Interviewer: Which surface of the target does this minibinder cover?

Designer: A mostly helical patch on the bacterial divalent-cation tolerance protein CutA, with alanine-rich stretches flanked by charged side chains. Every structure and outcome here is computed, and none is measured.

Interviewer: The target sequence is: MSDALVVLVTVGEATAGLSLGRSLVEEGLAACVQVIPGGTAIYRWRGAVHVEPQVQLIIKTTAAAWPALQARIVALHDDETPEILALPVTDGLPAYLAWLKDAAA

The starting binder is: SELSEEQEKIIREVFAQAREKAKELAKEGKSANEIRLELVILPNEKFLARDRYLAKLMRLVRPEGEGEKVFEIRFGDTVARIDANQ

Backbone model:
């Protein structure tokens, strides 16, 4: 079991996603951020089903960086309660996991 | 400057609390990276979640050629050098 995490975050626009991802990588809080436009969120809120465009960020980081990463995303995100989910990486290519650990120290 | 008086007060509070926290953690034997991560957490949780402009301006760096536990926090041109061992 590695200490690597995949963190899922959504933003409303591609430019916001690019800006956020750049900050997280430059500040050493994430090893990699993939910014994927063209998504659609479908969800129920206050009795209605909503359909909204979204941009998906897939962030690779470590358990050590996670508290700082979360705090930074909340501060930079436009939403008051942003979608932020951390998923454990149970296994991976050893060389890639080693790189990830060094890059997100 | 283009910062409001309230924003400048927030920045001064961030600098003061970051200096205090860095000294505390260094005395506890924390590594430079552990201190760096805490210096990210503190301002973002306590001050910057309600001022997105300052959050976007903030940068925390470890300046080259300095001691291991020296950090620089900047908000645009407003900069503080933090030496955890001072």
């Amino acid at each position: 079991m590695s200490d690597a995490l995949v963190v899922l975050v959504t933003v409303g626009e591609a430019t916001a996603g690019l800006s956020l991802g750049r900050s997280l990588v430059e500040e050493g809080l994430a090893a990699c951020v993939q910014v994927i436009p063209g998504g659609t969120a479908i969800y129920r809120w206050r009795g209605a089903v909503h359909v909204e465009p979204q941009v998906q960020l897939i962030i690779k980081t470590t358990a050590a960086a996670w508290p700082a990463l979360q705090a930074r995303i909340v501060a930079l995100h436009d939403d008051e309660t942003p979608e932020i989910l951390a998923l454990p990486v149970t296994d991976g290519l050893p060389a890639y996991l080693a790189w990830l650990k060094d890059a997100a120290a | 400057s283009e910062l409001s008086e309230e924003q400048e007060k927030i920045i001064r509070e961030v600098f003061a609390q970051a200096r205090e926290k860095a000294k505390e953690l260094a005395k506890e034997g924390k590594s430079a990276n552990e201190i760096r991560l805490e210096l990210v957490i503190l301002p973002n949780e306590k001050f910057l979640a309600r001022d997105r402009y300052l959050a976007k301006l903030m940068r925390l760096v470890r300046p080259e050629g300095e001691g291991e536990k020296v950090f620089e926090i900047r908000f645009g041109d407003t900069v503080a050098r933090i030496d955890a061992n001072q």

Each variant is compared with the parent, the best design so far. What about I41F/L48A/R52V?

Designer: Binder Ile41 rests on target Pro67 and Ala68, Leu48 grazes target Ala75, and Arg52 lies against target Asp78. Predicted affinity falls sharply, and no reliable pose emerges. Adding a ring while shortening the other side chains may spoil the fit.

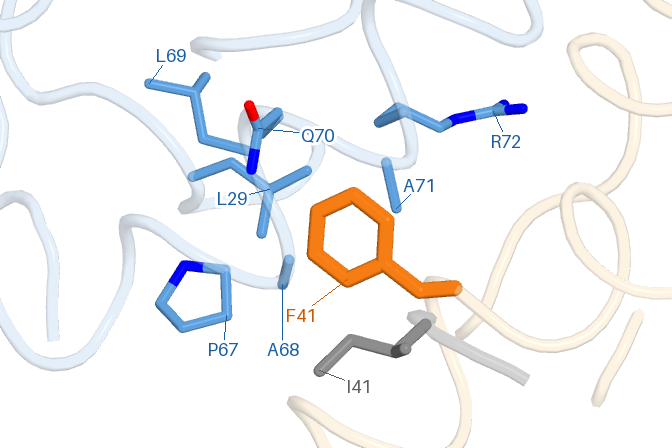
I41F on the parent's pose near target Pro67 and Ala68, with the old side chain gray, the new one orange and target residues blue. The close-ups each come from a single predicted structure, whose polar contacts are dashed; only those that persist from model to model count as bonds in the text.

Interviewer: And P43N/N44T/L48M/L60G?

Designer: Binder Asn44 touches target Ala71, Arg72 and Ala75, hydrogen-bonding to the arginine. Leu48 grazes target Ala75, while Pro43 and Leu60 have no steady partner. The modelled interface improves, and this becomes the parent. Thr44 keeps target Ala71 and Arg72 without the hydrogen bond, and Met48 settles on Ala75, perhaps because its flexible chain reaches better. Asn43 stays free, and Gly60 brushes target Glu27. Binder Arg62 gains a hydrogen bond to the target's Glu26 backbone, and Val40 leaves target Leu29. Binder Arg59 loses its salt bridge to target Glu27 but escapes the like charge of Arg72. No edit can be credited alone.

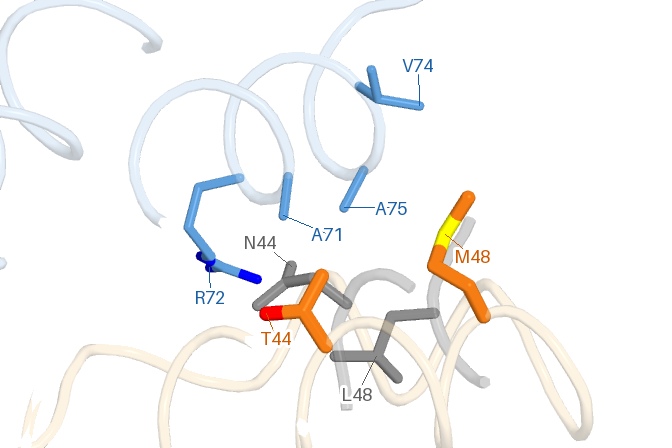
N44T and L48M beside target Ala71, Arg72 and Ala75.

Interviewer: What does L37F/I41R/G60L do?

Designer: Binder Leu37 covers target Ala64, Ala65 and Ala68, Ile41 covers Pro67 and Ala68, and Gly60 brushes Glu27. The set is predicted to be harmless, without a gain, so the parent stays. Phe37 additionally reaches target Leu29, Arg41 keeps only Pro67, and Leu60 has no steady contact. Binder Arg59 hydrogen-bonds to target Ser23, while Arg62 loses its bond. Gains and losses may cancel.

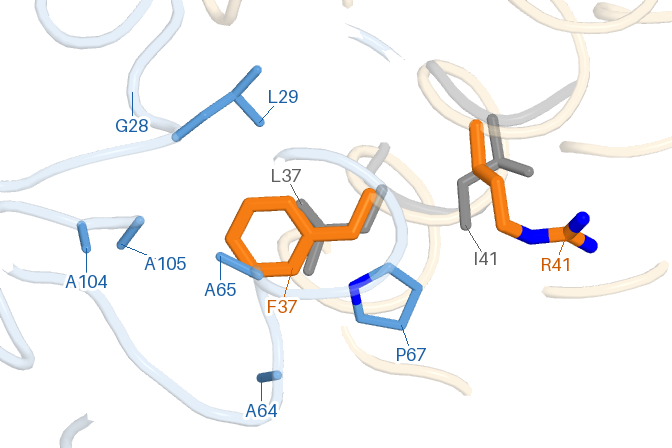
L37F and I41R near target Leu29, Ala65 and Pro67.

Interviewer: How about M58F/G60L/R62P?

Designer: Binder Met58 lies against target Arg72 and hydrogen-bonds to it through its own backbone. Gly60 skims target Glu27, and Arg62 bonds to the Glu26 backbone. The modelled interface deteriorates badly, with no dependable pose. Leu60 is tolerated in the previous variant, so suspicion leans toward the ring at 58 or the proline, which can disrupt a strand.

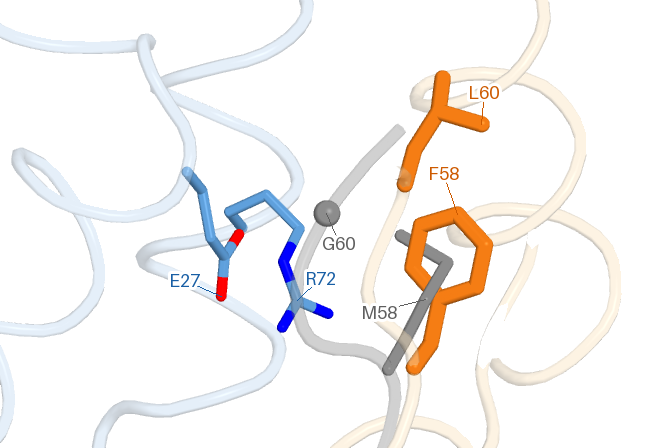
M58F and G60L on the parent's pose, near target Glu27 and Arg72.

Interviewer: What happens with N33I/I41E/K56L?

Designer: Binder Asn33 just reaches target Ala105, Ile41 sits on Pro67 and Ala68, and Lys56 leans on Leu76. These edits are predicted to be very harmful, leaving the placement uncertain. Glutamate may suit that nonpolar spot poorly, though charge alone is a weak explanation, since arginine is tolerated there in an earlier variant.

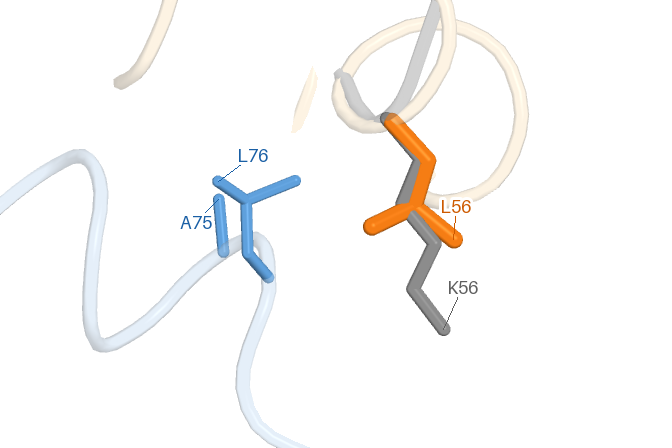
K56L on the parent's pose, beside target Ala75 and Leu76.

Interviewer: And L37V/I41M/R52M/M58Q?

Designer: Binder Leu37 and Ile41 cover the target between Ala64 and Ala68, Arg52 hydrogen-bonds to its Val74 backbone, and Met58 holds its Arg72. Predicted affinity falls steeply, and no convincing complex forms. Methionine cannot supply arginine's side-chain hydrogen bond, and valine has less reach than leucine, so either could contribute.

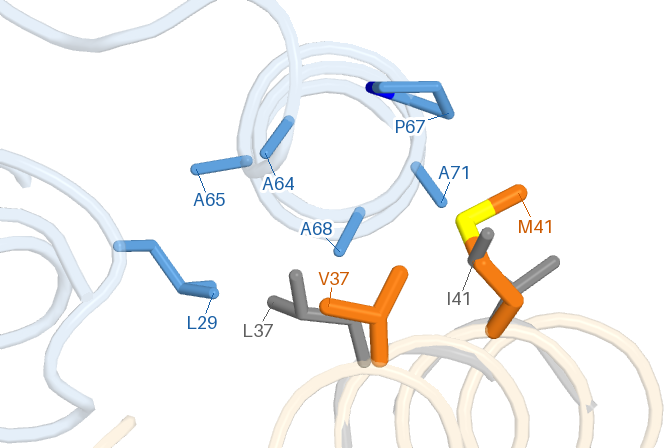
L37V and I41M on the parent's pose, near target Ala65, Pro67 and Ala68.

Interviewer: What of V40A/M48Q/R52N?

Designer: Binder Val40 touches target Ala68 and Arg72, Met48 touches Ala75, and Arg52 bonds to the Val74 backbone. The modelled interface deteriorates greatly and has no settled arrangement. Alanine and glutamine offer less nonpolar surface, and asparagine may be too short to keep the bond.

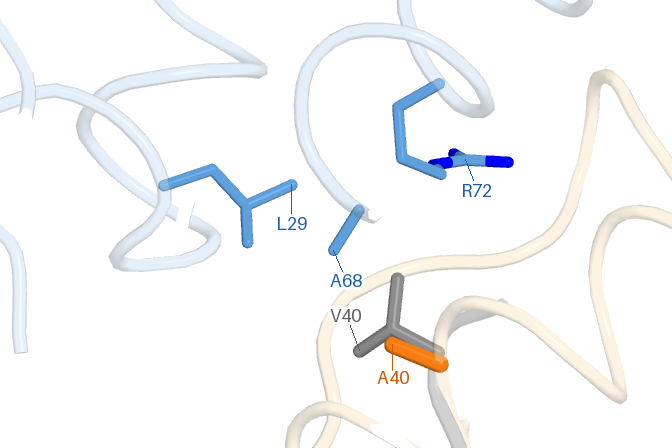
V40A on the parent's pose, near target Ala68 and Arg72.

Interviewer: How does N33V/L37F/M48L fare?

Designer: Binder Asn33 grazes target Ala105, Leu37 sits on the alanines around Ala65, and Met48 rests on Ala75. Predicted affinity falls a long way, with no trustworthy pose. Phe37 is tolerated earlier and Leu48 comes from the starting design, so Val33 or the combination may be responsible.

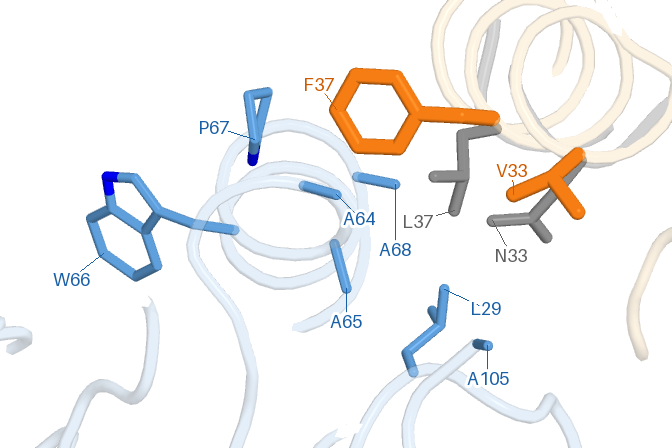
L37F and N33V on the parent's pose, near target Ala65 and Ala105.

Interviewer: And L37N/T44V/K46G/M58F?

Designer: Binder Leu37 covers those same alanines, Thr44 and Met58 both meet target Arg72, and Lys46 has no steady partner. The combination is predicted to be severely harmful, and the binder finds no clear position. Asparagine puts a polar group against methyl groups, and glycine may loosen the binder's helix.

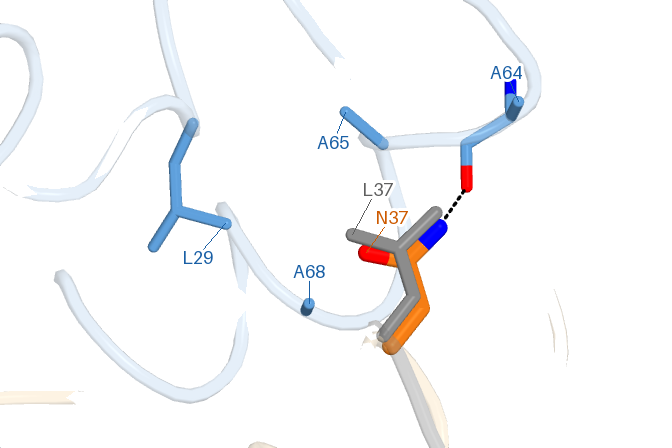
L37N near target Ala64, Ala65 and Ala68.

Interviewer: What about N33D/V40L/I41A/A55F?

Designer: Binder Asn33 skims target Ala105, Val40 and Ile41 share Ala68, and the Ala55 backbone hydrogen-bonds to target Arg72. The modelled interface deteriorates drastically, without a credible pose. Enlarging 40 while shrinking 41 may unsettle the helix contact, and a ring at 55 could crowd that backbone bond.

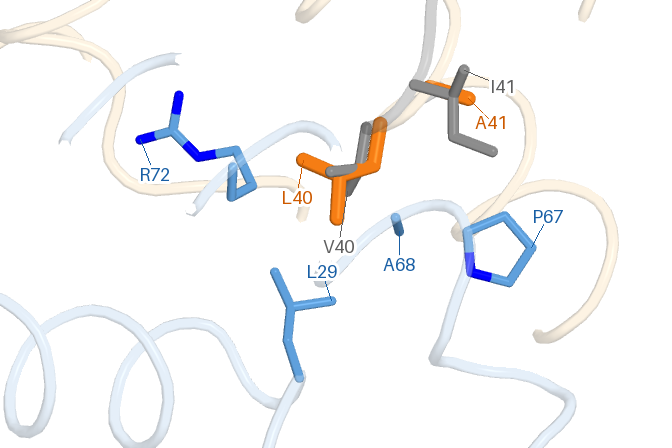
V40L and I41A on the parent's pose, near target Pro67, Ala68 and Arg72.

Interviewer: And L37F/K56I/R62A?

Designer: Binder Leu37 lies on the target's alanines, Lys56 on its Leu76, and Arg62 bonds to its Glu26 backbone. Predicted affinity falls heavily, and the docking is unresolved. Both Phe37 and loss of that bond are tolerated earlier, which hints at Ile56, a branched residue less suited to a helix, without isolating it.

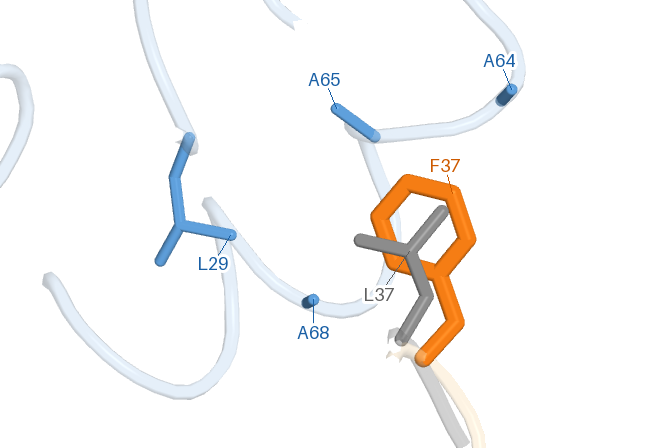
L37F on the parent's pose, near target Leu29, Ala65 and Ala68.

Interviewer: What does R36K/L37F/M58S/R59L bring?

Designer: Binder Arg36 hydrogen-bonds to the target backbone at Glu27, Gly28 and Ala105. Leu37 covers the target's alanines, Met58 meets its Arg72, and Arg59 brushes its Glu27. This is predicted to be very harmful, with no firm pose. Lysine keeps the charge but lacks arginine's broad guanidinium group, so it may fail to bridge those backbone oxygens.

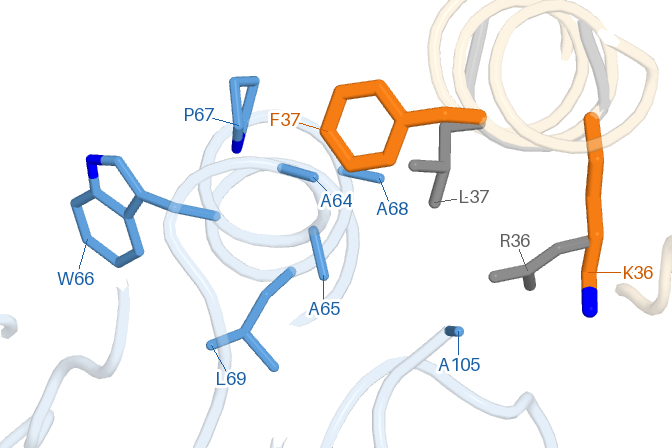
L37F and R36K on the parent's pose, near target Ala65, Ala68 and Ala105.

Interviewer: How about E45K/Y53E/T78Q?

Designer: In the parent, binder Glu45, Tyr53 and Thr78 have no steady target contact. Predicted affinity rises, and this variant becomes the parent. The new side chains have no steady contact either, but binder Arg59 gains a salt bridge to target Glu26. Altered surface charge may help indirectly, though the contacts do not explain how.

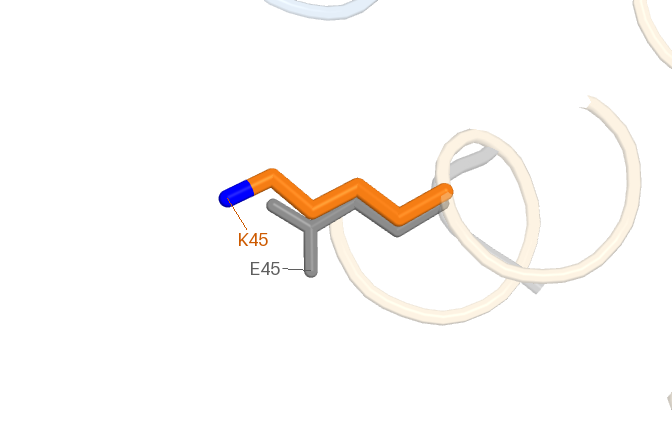
E45K, with no target residue close enough to be drawn.

Interviewer: And L37I/A55V/G60A?

Designer: Binder Leu37 now touches target Ala64 and Ala65, the Ala55 backbone bonds to Arg72, and Gly60 grazes Glu27. The modelled interface deteriorates markedly, and the binder shifts. Ile37 moves to target Ala68, Val55 keeps its bond and adds Ala75, and Ala60 brushes Glu26 and Glu27. Binder Arg36 loses its bond to target Gly28, and Arg59 loses its salt bridge. The new shapes may push those arginines out of position.

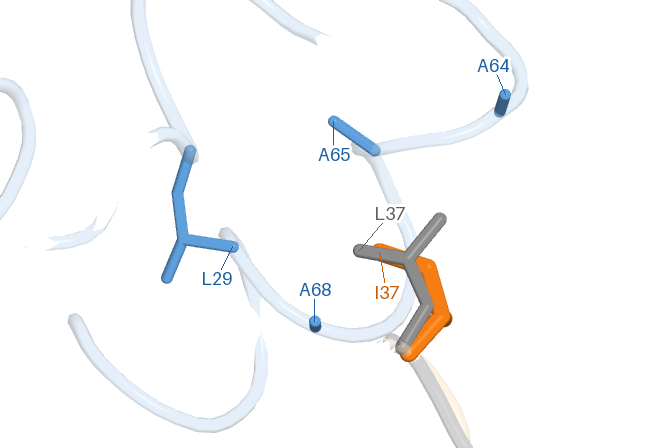
L37I near target Ala64, Ala65 and Ala68.

Interviewer: What about M48V/A55V/K56L?

Designer: Binder Met48 spans target Val74 and Ala75, Ala55 bonds to Arg72, and Lys56 rests on Leu76. Predicted affinity falls sharply, with no reliable placement. Valine probably lacks methionine's reach, but Val55 and Leu56 also appear in earlier losing variants, so the cause stays open.

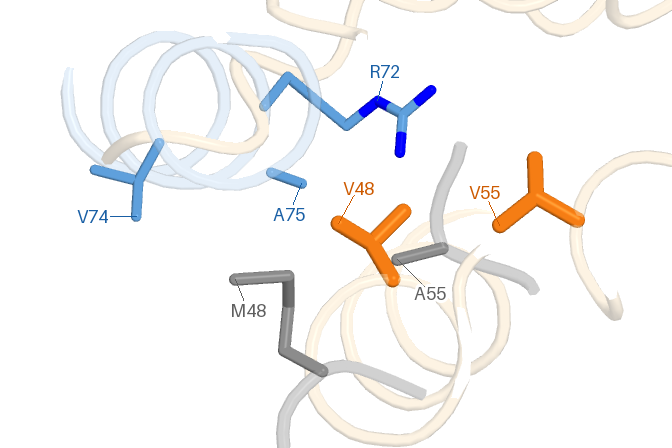
M48V and A55V on the parent's pose, near target Arg72, Val74 and Ala75.

Interviewer: And L37N/A55Q/R59L?

Designer: Binder Leu37 touches target Ala64 and Ala65, Ala55 bonds to Arg72, and Arg59 pairs with Glu26. The edits are predicted to be strongly harmful, and no pose is convincing. Leucine cannot form the salt bridge, and asparagine is probably a poor match for the alanines.

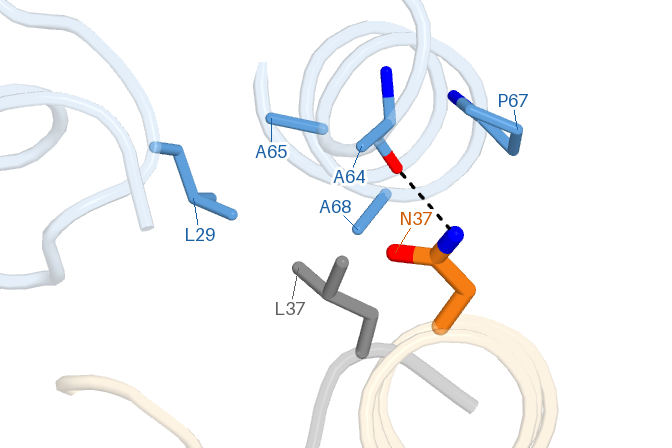
L37N near target Ala64, Ala65 and Pro67.

Interviewer: How does R36E/M48F/A55K/R62Q turn out?

Designer: Binder Arg36 bonds to the target backbone at Glu27 and Gly28, Met48 covers Val74 and Ala75, Ala55 bonds to Arg72, and Arg62 skims Glu26. The modelled interface deteriorates severely, leaving no dependable pose. Glu36 cannot donate those hydrogen bonds, and Lys55 may be repelled by target Arg72.

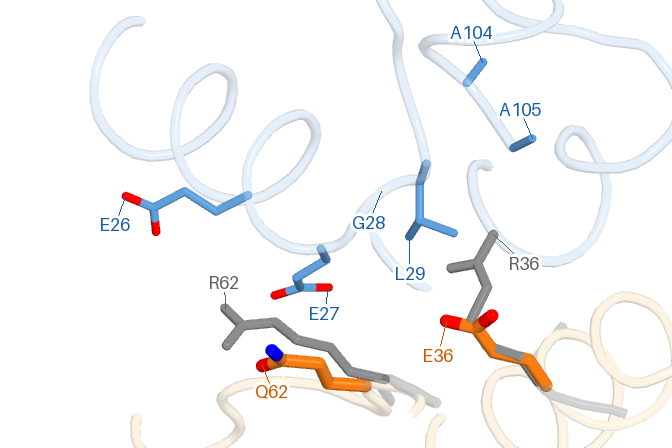
R36E and R62Q on the parent's pose, near target Glu26, Glu27 and Gly28.

Interviewer: Which design is best overall?

Designer: The one carrying P43N/N44T/L48M/L60G and E45K/Y53E/T78Q. Its predicted affinity is far above the start's, and its interface is modelled with confidence.

Its sequence is: SELSEEQEKIIREVFAQAREKAKELAKEGKSANEIRLELVILNTKKFMARDRELAKLMRGVRPEGEGEKVFEIRFGDQVARIDANQ

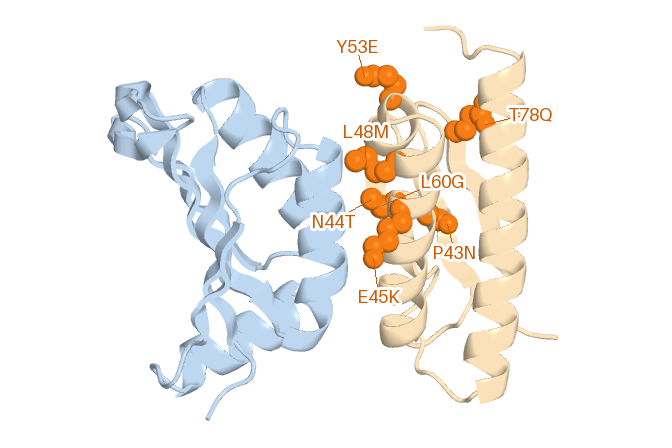
The final complex, with the target pale blue, the binder pale orange and side chains that differ from the start as orange spheres.

Interviewer: So what does this target want from a binder?

Designer: The predictions favor a largely nonpolar helix face, with binder Leu37, Val40, Ile41, Thr44 and Met48 lying along the target from Ala64 to Ala75. Phenylalanine at 37 and arginine at 41 are tolerated together in one variant.

Around that face, they favor arginines at binder 36 and 52 for the target's backbone, and at 59 for its Glu26. Binder Ala55 and Met58 offer backbone hydrogen bonds to target Arg72, and the long chain of Lys56 lies on Leu76.

They disfavor variants that enlarge 55, shorten 37 or 48, or replace Arg36, Arg52, Lys56 or Met58. Because the edits always come in groups, these preferences are inferences.